# Side-chain edits in a minibinder against a PRD domain-containing protein

The target is a PRD domain-containing protein from Halanaerobium, and the binder is a 66-residue miniprotein.

Target sequence: MDAKLKERLEILVAGDLLTEELKNKLESLLTDFEASYQVELNNDNAAMLVTHLPMALMRIKRGEAVEDLNEAVLTELKAEEFYTDCLDFIEKIEVETGIEIPEGEKNYLVLHFCNLIKQQRG

Starting binder sequence: GISFEELKKLMKEVADEAKSEREFKEKGMEVVKKHGLDPNDFIFLQNAKGEFVFYRLGKSYQSVNQ

In silico complex, binder last:
């Protein structure tokens, strides 16, 4: 994870939008993701993901609703080569954070991680 | 380019018009692009109080409040 992505998480904590504990867990999880799939997370390719993921988790902890992907997008997502791998990674996030992610939000997150792998590994 | 005070004024105008976090983000990114800045160096979001805020990486933290 590059320095700008780490600063992005620090800004969210400073703004009381993210807890220090969750930030530390997410940094570790994202670093593990980089190693597992031989990808680089940087401010050019993951700025949106590194903002969305922590904000979504905080929203879920507050009990806020999330929306599902439409059926056509979900069908295309399930055909992606790394769909199962990214779903497994989202479930690892659930285990490590203790936050149960609704299926709709899992699908949004899986989409983002699949796209990141696809852009770097083709 | 654009001064910090000028950028803050433009973001306040965007925040006043925005009806959602998505709209604030989209319009905020458009403003920074128009002035030759990289949108990936900014964060646009709505805080828990419902206020639209923005931050710029590598600078003092900056926010726009309603």
């Amino acid at each position: 994870m590059d320095a700008k992505l780490k600063e992005r998480l620090e800004i969210l904590v400073a703004g009381d939008l993210l807890t220090e504990e969750l930030k530390n867990k997410l940094e570790s999880l994202l670093t593990d993701f980089e190693a597992s799939y031989q990808v680089e997370l940087n401010n050019d390719n993951a700025a949106m993901l590194v903002t969305h993921l922590p904000m979504a988790l905080m929203r879920i902890k507050r009990g806020e609703a999330v929306e599902d992907l439409n059926e056509a997008v979900l069908t295309e997502l399930k055909a992606e080569e790394f769909y199962t791998d990214c779903l497994d990674f989202i479930e690892k996030i659930e285990v490590e954070t203790g936050i149960e992610i609704p299926e709709g939000e899992k699908n949004y997150l899986v989409l983002h991680f699949c796209n990141l792998i696809k852009q770097q590994r083709g | 380019g654009i001064s910090f005070e000028e950028l803050k004024k433009l973001m306040k105008e965007v925040a006043d018009e925005a009806k959602s976090e998505r709209e604030f983000k989209e319009k905020g990114m458009e403003v920074v692009k128009k002035h030759g800045l990289d949108p990936n160096d900014f964060i646009f979001l709505q805080n828990a109080k419902g206020e639209f805020v923005f931050y710029r990486l590598g600078k003092s933290y900056q926010s726009v409040n309603q």

The site on the target is mostly helical. One stretch presents Lys4, Glu7, Arg8 and Ile11, another runs from Ala47 to Arg62, and loops add Leu17, Asn43 and Asp44. The starting binder meets this mixed charged and hydrophobic surface with two strands and their neighbouring loops.

All structures and binding outcomes here come from computational prediction, and none was measured in an experiment. Each mutant is made from, and compared with, the best design so far, called the reference.

## Ile43Glu

The Ile43Glu mutant is predicted to bind far more weakly than the starting design. Ile43, in the binder's first strand, rests against target Arg8 and Ile11. Glutamate gives no reliable model of the complex, so its contacts are unknown, but a charge is probably ill suited to this largely nonpolar contact.

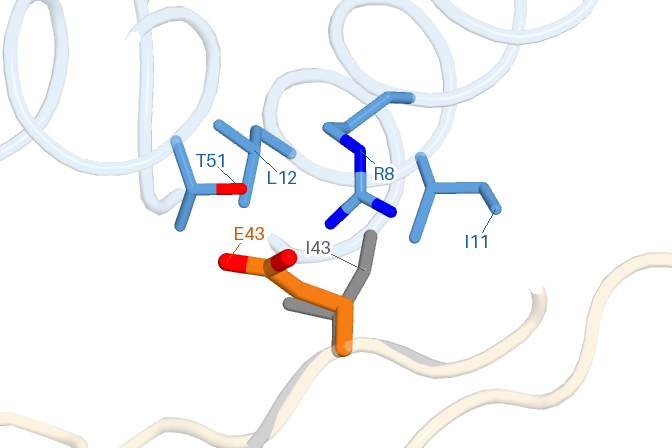
Ile43Glu laid onto the reference pose near target Arg8 and Ile11, with the old side chain gray, the new one orange and target residues blue. In every panel, a dashed line is a polar contact in that particular model; only those that persist from model to model count as bonds in the text.

## Lys25Glu

Lys25Glu outperforms the reference in silico and is carried forward. In the binder's second helix, lysine only grazes target Met48, whereas glutamate lies against it and hydrogen bonds to target His52. Binder Met29 also gains contact with Met48, while binder Tyr61 leaves target Ile11 and Ala14. Better anchoring of the helix appears to outweigh that loss.

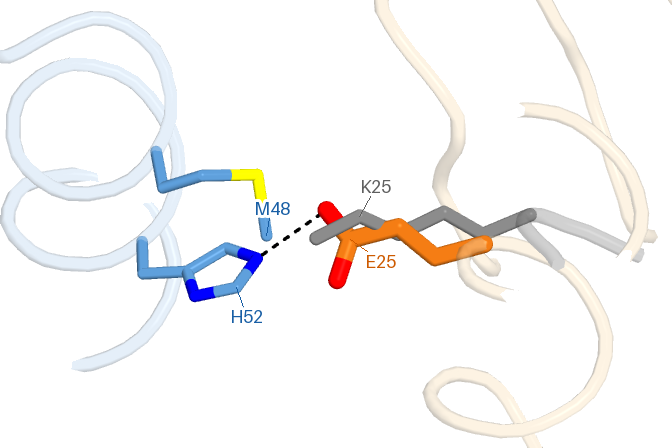
Lys25Glu with target Met48 and His52.

## Asn40Asp

With Asn40Asp, predicted binding is weaker. This binder loop position keeps its backbone hydrogen bonds to target Arg8 and Asn43 but loses contact with target Ala47, and binder Met29 comes off target Met48. The new carboxylate sits near target Asp44, so repulsion is a likely cause.

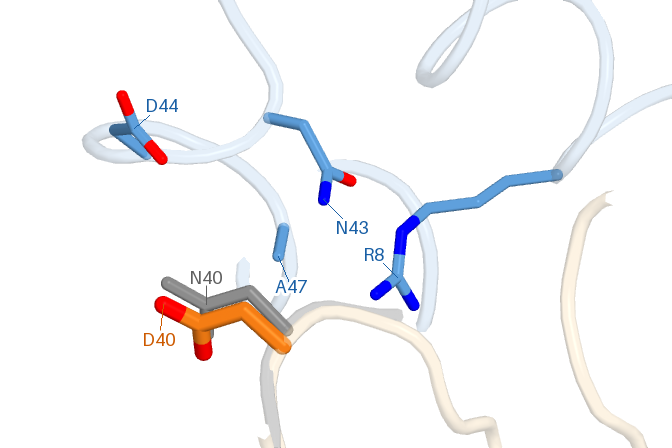
Asn40Asp among target Arg8, Asn43, Asp44 and Ala47.

## Leu57Tyr

Leu57Tyr underperforms by a wide margin in silico. From a binder loop, leucine nestles against target Lys4, Glu7 and Arg8, charged residues whose carbon stems can form a nonpolar surface. The tyrosine ring may be too bulky for that space, although the mutant cannot be placed with enough certainty to tell.

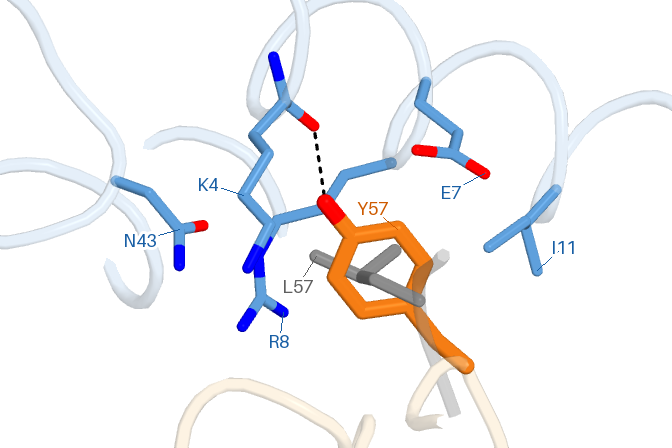
Leu57Tyr beside target Lys4, Glu7 and Arg8.

## Phe42Glu

The Phe42Glu mutant is predicted to bind much more weakly. Phe42, in the binder's first strand, hydrogen bonds to target Arg8 through its backbone, and with glutamate only a faint contact remains. Since both residues have the same backbone atoms, the hydrophobic side chain may act indirectly, by holding the strand in position.

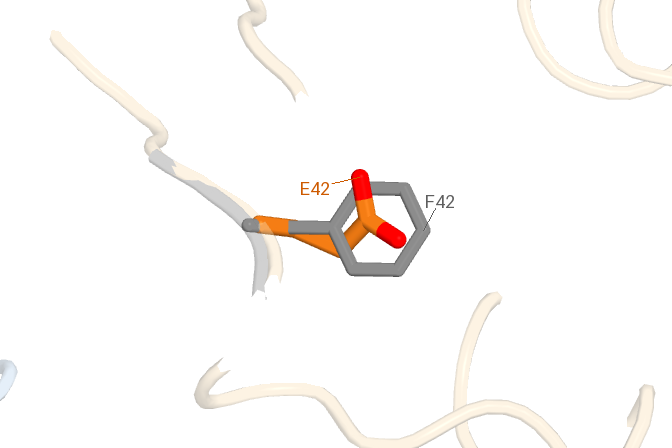
Phe42Glu, with no target residue close enough to draw.

## Glu25Ser

Glu25Ser underperforms the reference in silico. The binder's glutamate touches target Met48 and hydrogen bonds to target His52, while serine makes no lasting contact. Serine can form hydrogen bonds too, but it is probably too short to bridge this gap.

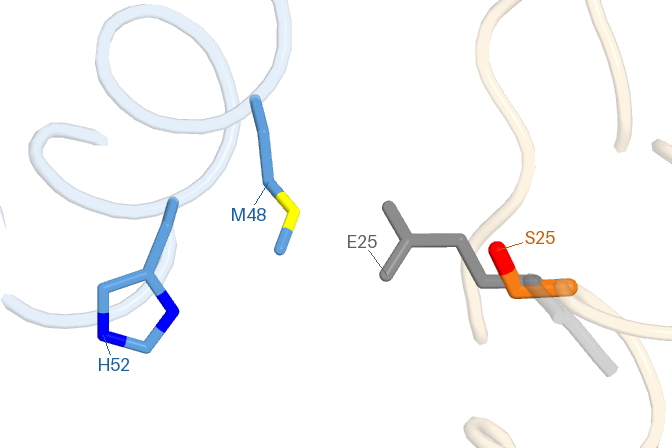
Glu25Ser with target Met48 and His52.

## Ala48Val

Ala48Val leaves predicted binding essentially unchanged and is not kept. Alanine in this binder loop brushes target Arg62, and valine brushes both Arg62 and target Leu17. Such glancing contacts seem to add little.

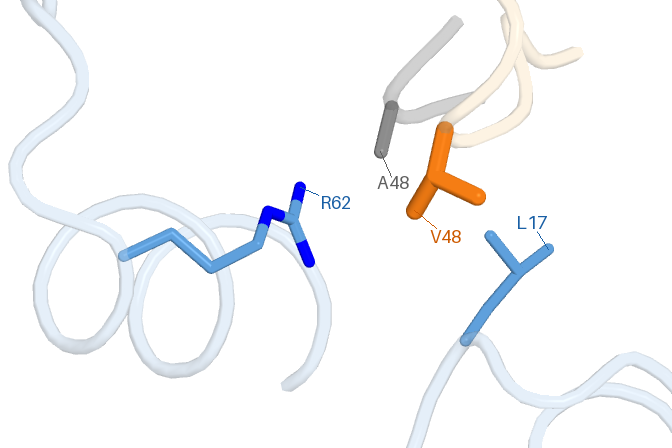
Ala48Val near target Leu17 and Arg62.

## Gln46Tyr

Predicted binding becomes far weaker with Gln46Tyr. Glutamine, in the binder's first strand, makes only marginal contact with target Met55 and Arg59, and tyrosine has no consistent partner on the target. So small a change in contacts does not explain so large a loss.

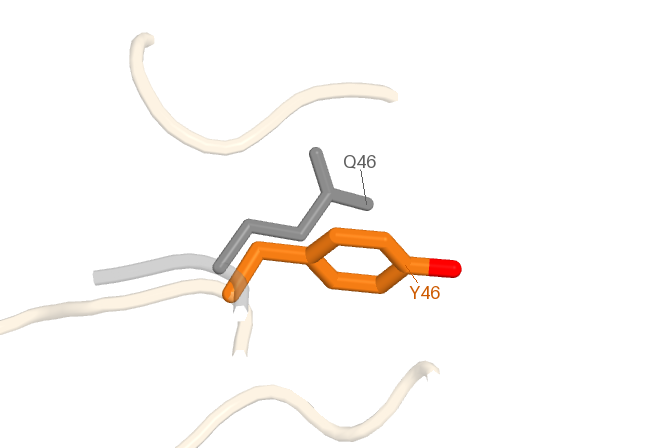
Gln46Tyr, with no target residue near enough to show.

## Ala48Pro

The Ala48Pro mutant is predicted to bind more tightly and becomes the reference. Where the binder's alanine only skims target Arg62, the proline ring settles against it. Proline also restricts the backbone, which may hold the loop in a shape that suits the site.

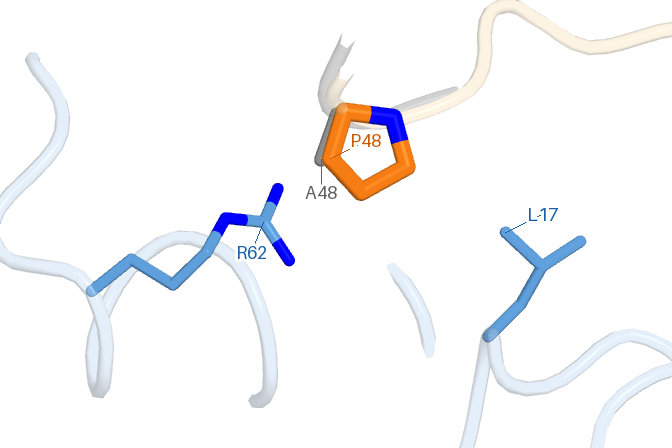
Ala48Pro near target Leu17 and Arg62.

## Ile43Thr

In silico, Ile43Thr underperforms severely. Threonine gains a hydrogen bond to target Arg8 but gives up isoleucine's packing against that residue and target Ile11. Binder Asp41 also loses its hydrogen bond to target Asn43. A polar bond is apparently a poor substitute for hydrophobic contact here.

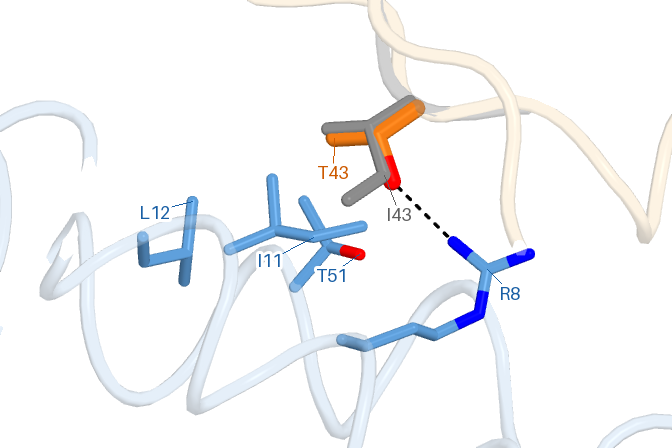
Ile43Thr among target Arg8, Ile11, Leu12 and Thr51.

## Pro48Leu

The Pro48Leu mutant is predicted to bind more weakly. Leucine contacts target Leu17 instead of target Arg62, and binder Tyr55 loses its own contact with Leu17. A new salt bridge from binder Arg22 to target Glu67 does not make up the difference. The longer side chain may displace a useful neighbour, besides giving up proline's rigidity.

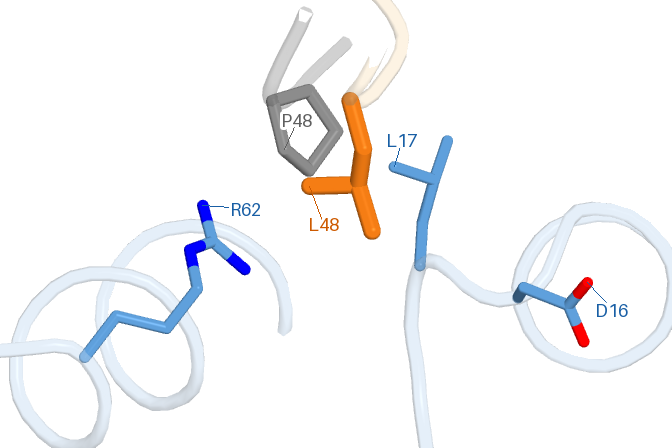
Pro48Leu with target Asp16, Leu17 and Arg62.

## Asn40Glu

Asn40Glu underperforms in silico. The backbone hydrogen bonds to target Arg8 and Asn43 survive, but the residue now lies against target Asp44 instead of Ala47. Binder Met29 loses target Met48, and binder Asp41 loses its hydrogen bond to target Asn43. Both acidic replacements fare worse than asparagine, which supports repulsion from Asp44 as the reason.

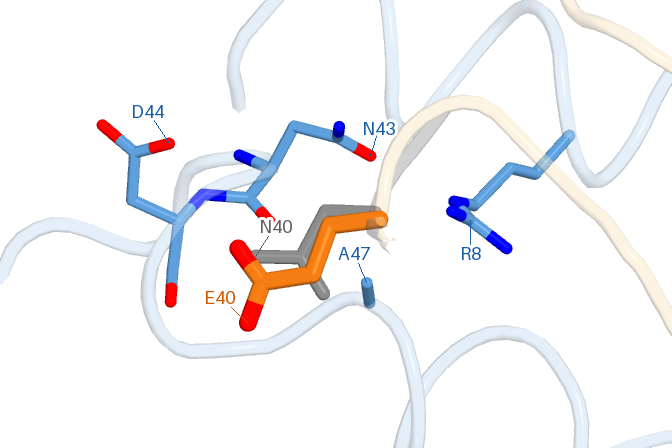
Asn40Glu among target Arg8, Asn43, Asp44 and Ala47.

## Asp41Ala

With Asp41Ala, the binder is predicted to bind more weakly. Its loop aspartate forms a salt bridge with target Lys4 and a hydrogen bond to target Asn43, whereas alanine merely grazes target Arg8. An acid seems useful here, unlike at binder position 40, because it has a positive partner.

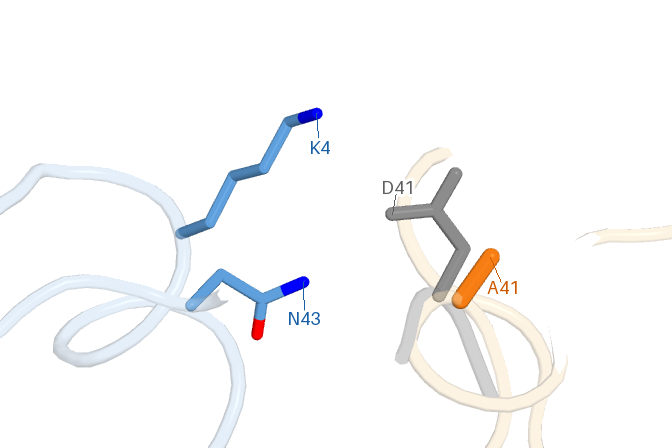
Asp41Ala with target Lys4 and Asn43.

## Ile43Val

Ile43Val greatly underperforms the reference in silico. Valine, one carbon smaller, still meets target Arg8 but no longer target Ile11. Binder Pro48 also shifts from target Arg62 to Leu17, which binder Tyr55 ceases to contact. Hydrophobic character alone appears insufficient without the reach to Ile11.

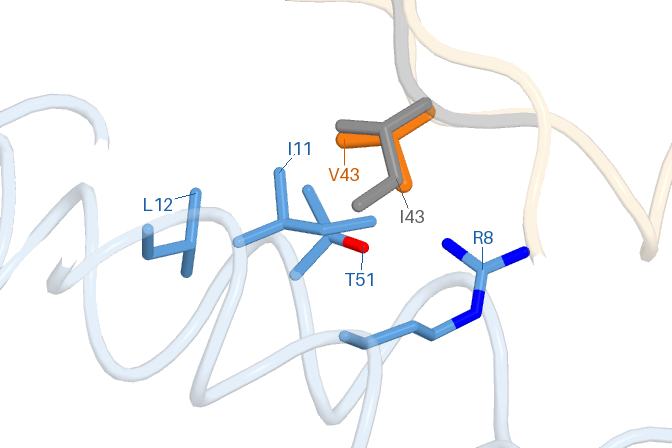
Ile43Val among target Arg8, Ile11, Leu12 and Thr51.

## Leu45Val

Leu45Val is predicted to bind more tightly, and the edit is kept. In the binder's first strand, leucine touches target Leu17 and Met55, while valine retains only Met55. Binder Asn40 gains a hydrogen bond to the backbone of target Asn43. Valine's branched side chain favors strands, so it may improve how this segment sits despite its smaller size.

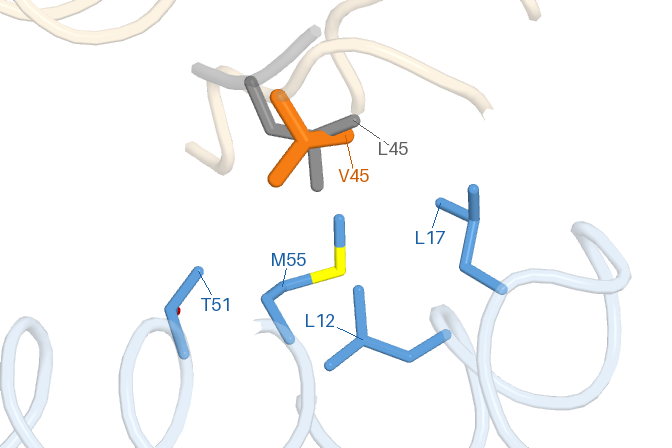
Leu45Val with target Leu12, Leu17, Thr51 and Met55.

## Gln46Asp

The Gln46Asp mutant is predicted to bind far more weakly. The binder trades glutamine's slight contact with target Met55 for a salt bridge to target Arg59, which looks favorable and leaves the outcome unexplained. As tyrosine also does badly, glutamine may have a structural role that the target contacts do not reveal.

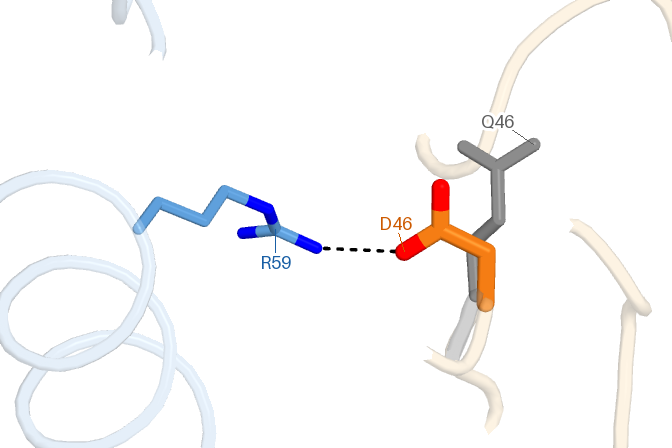
Gln46Asp beside target Arg59.

## Ile43Asp

Ile43Asp underperforms drastically in silico. The binder's isoleucine spans target Arg8 and Ile11, and with aspartate no dependable binding arrangement emerges. Being both short and charged, aspartate presumably lacks the nonpolar reach this position needs.

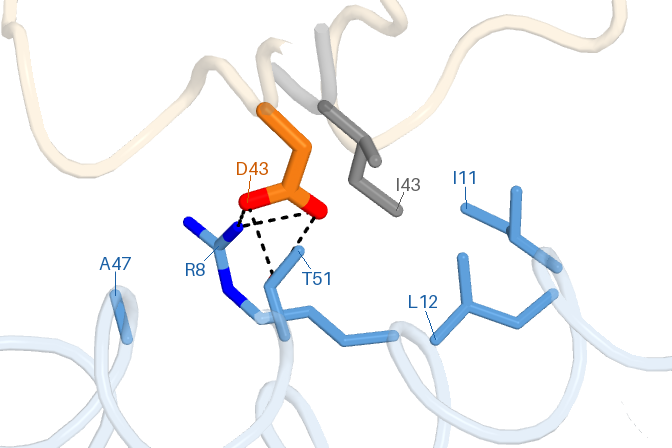
Ile43Asp among target Arg8, Ile11, Leu12, Ala47 and Thr51.

## Phe42Leu

Phe42Leu performs on a par with the reference in silico and is not adopted. The backbone hydrogen bond to target Arg8 persists, and binder Asn40 gains packing against target Asn43. Set beside Phe42Glu, this suggests that the position needs a hydrophobic side chain, though not necessarily an aromatic one.

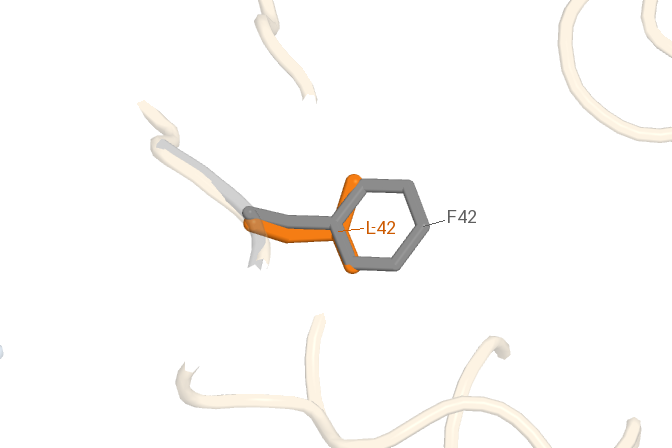
Phe42Leu, with no target residue within drawing range.

## Tyr61Leu

Predicted binding is about the same with Tyr61Leu, so the reference stands. The tyrosine, in a binder loop, only skims target Glu10, and leucine makes no persistent contact. The position appears to be peripheral in this design.

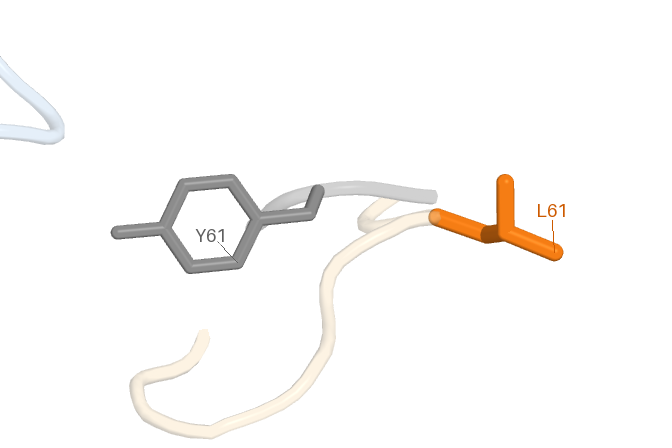
Tyr61Leu, with the old binder laid onto the new pose and no target residue close enough to draw.

## The final design

The best design combines Lys25Glu, Ala48Pro and Leu45Val. It is predicted to bind far more tightly than the starting design, and its interface is modelled with confidence.

Final binder sequence: GISFEELKKLMKEVADEAKSEREFEEKGMEVVKKHGLDPNDFIFVQNPKGEFVFYRLGKSYQSVNQ

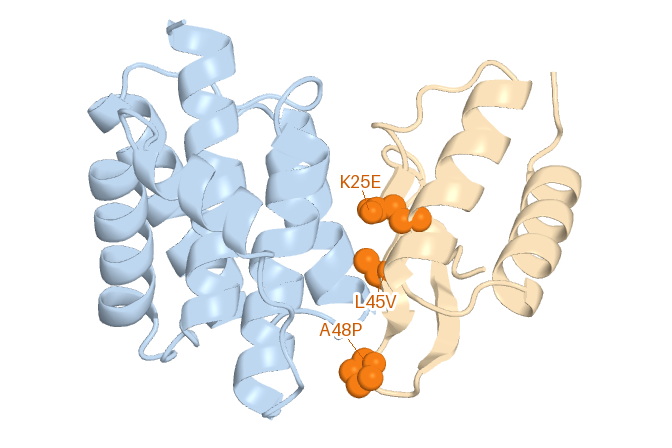
The final complex, with the target pale blue, the binder pale orange and the side chains that differ from the start as orange spheres.

## What the target wants from a binder

The predictions favor a closely fitted hydrophobic centre. Binder Ile43 covers target Arg8 and Ile11, and every replacement tried, whether charged, polar or just smaller, does far worse. Around it, they favor valine at binder position 45 against target Met55, proline at 48 against target Arg62, and leucine at 57 against target Lys4 and Glu7. Either phenylalanine or leucine serves at binder position 42.

Among the polar positions, the predictions favor binder Glu25 reaching target Met48 and His52, binder Asp41 paired with target Lys4, and a neutral binder Asn40 near target Asp44. They also favor keeping binder Gln46, although its contacts do not show why.

They disfavor acids at binder positions 40, 42, 43 and 46, tyrosine at 46 or 57, and side chains at 25 or 41 too short to reach their partners. A new hydrogen bond or salt bridge does not by itself ensure tighter predicted binding, particularly when hydrophobic packing is lost in exchange.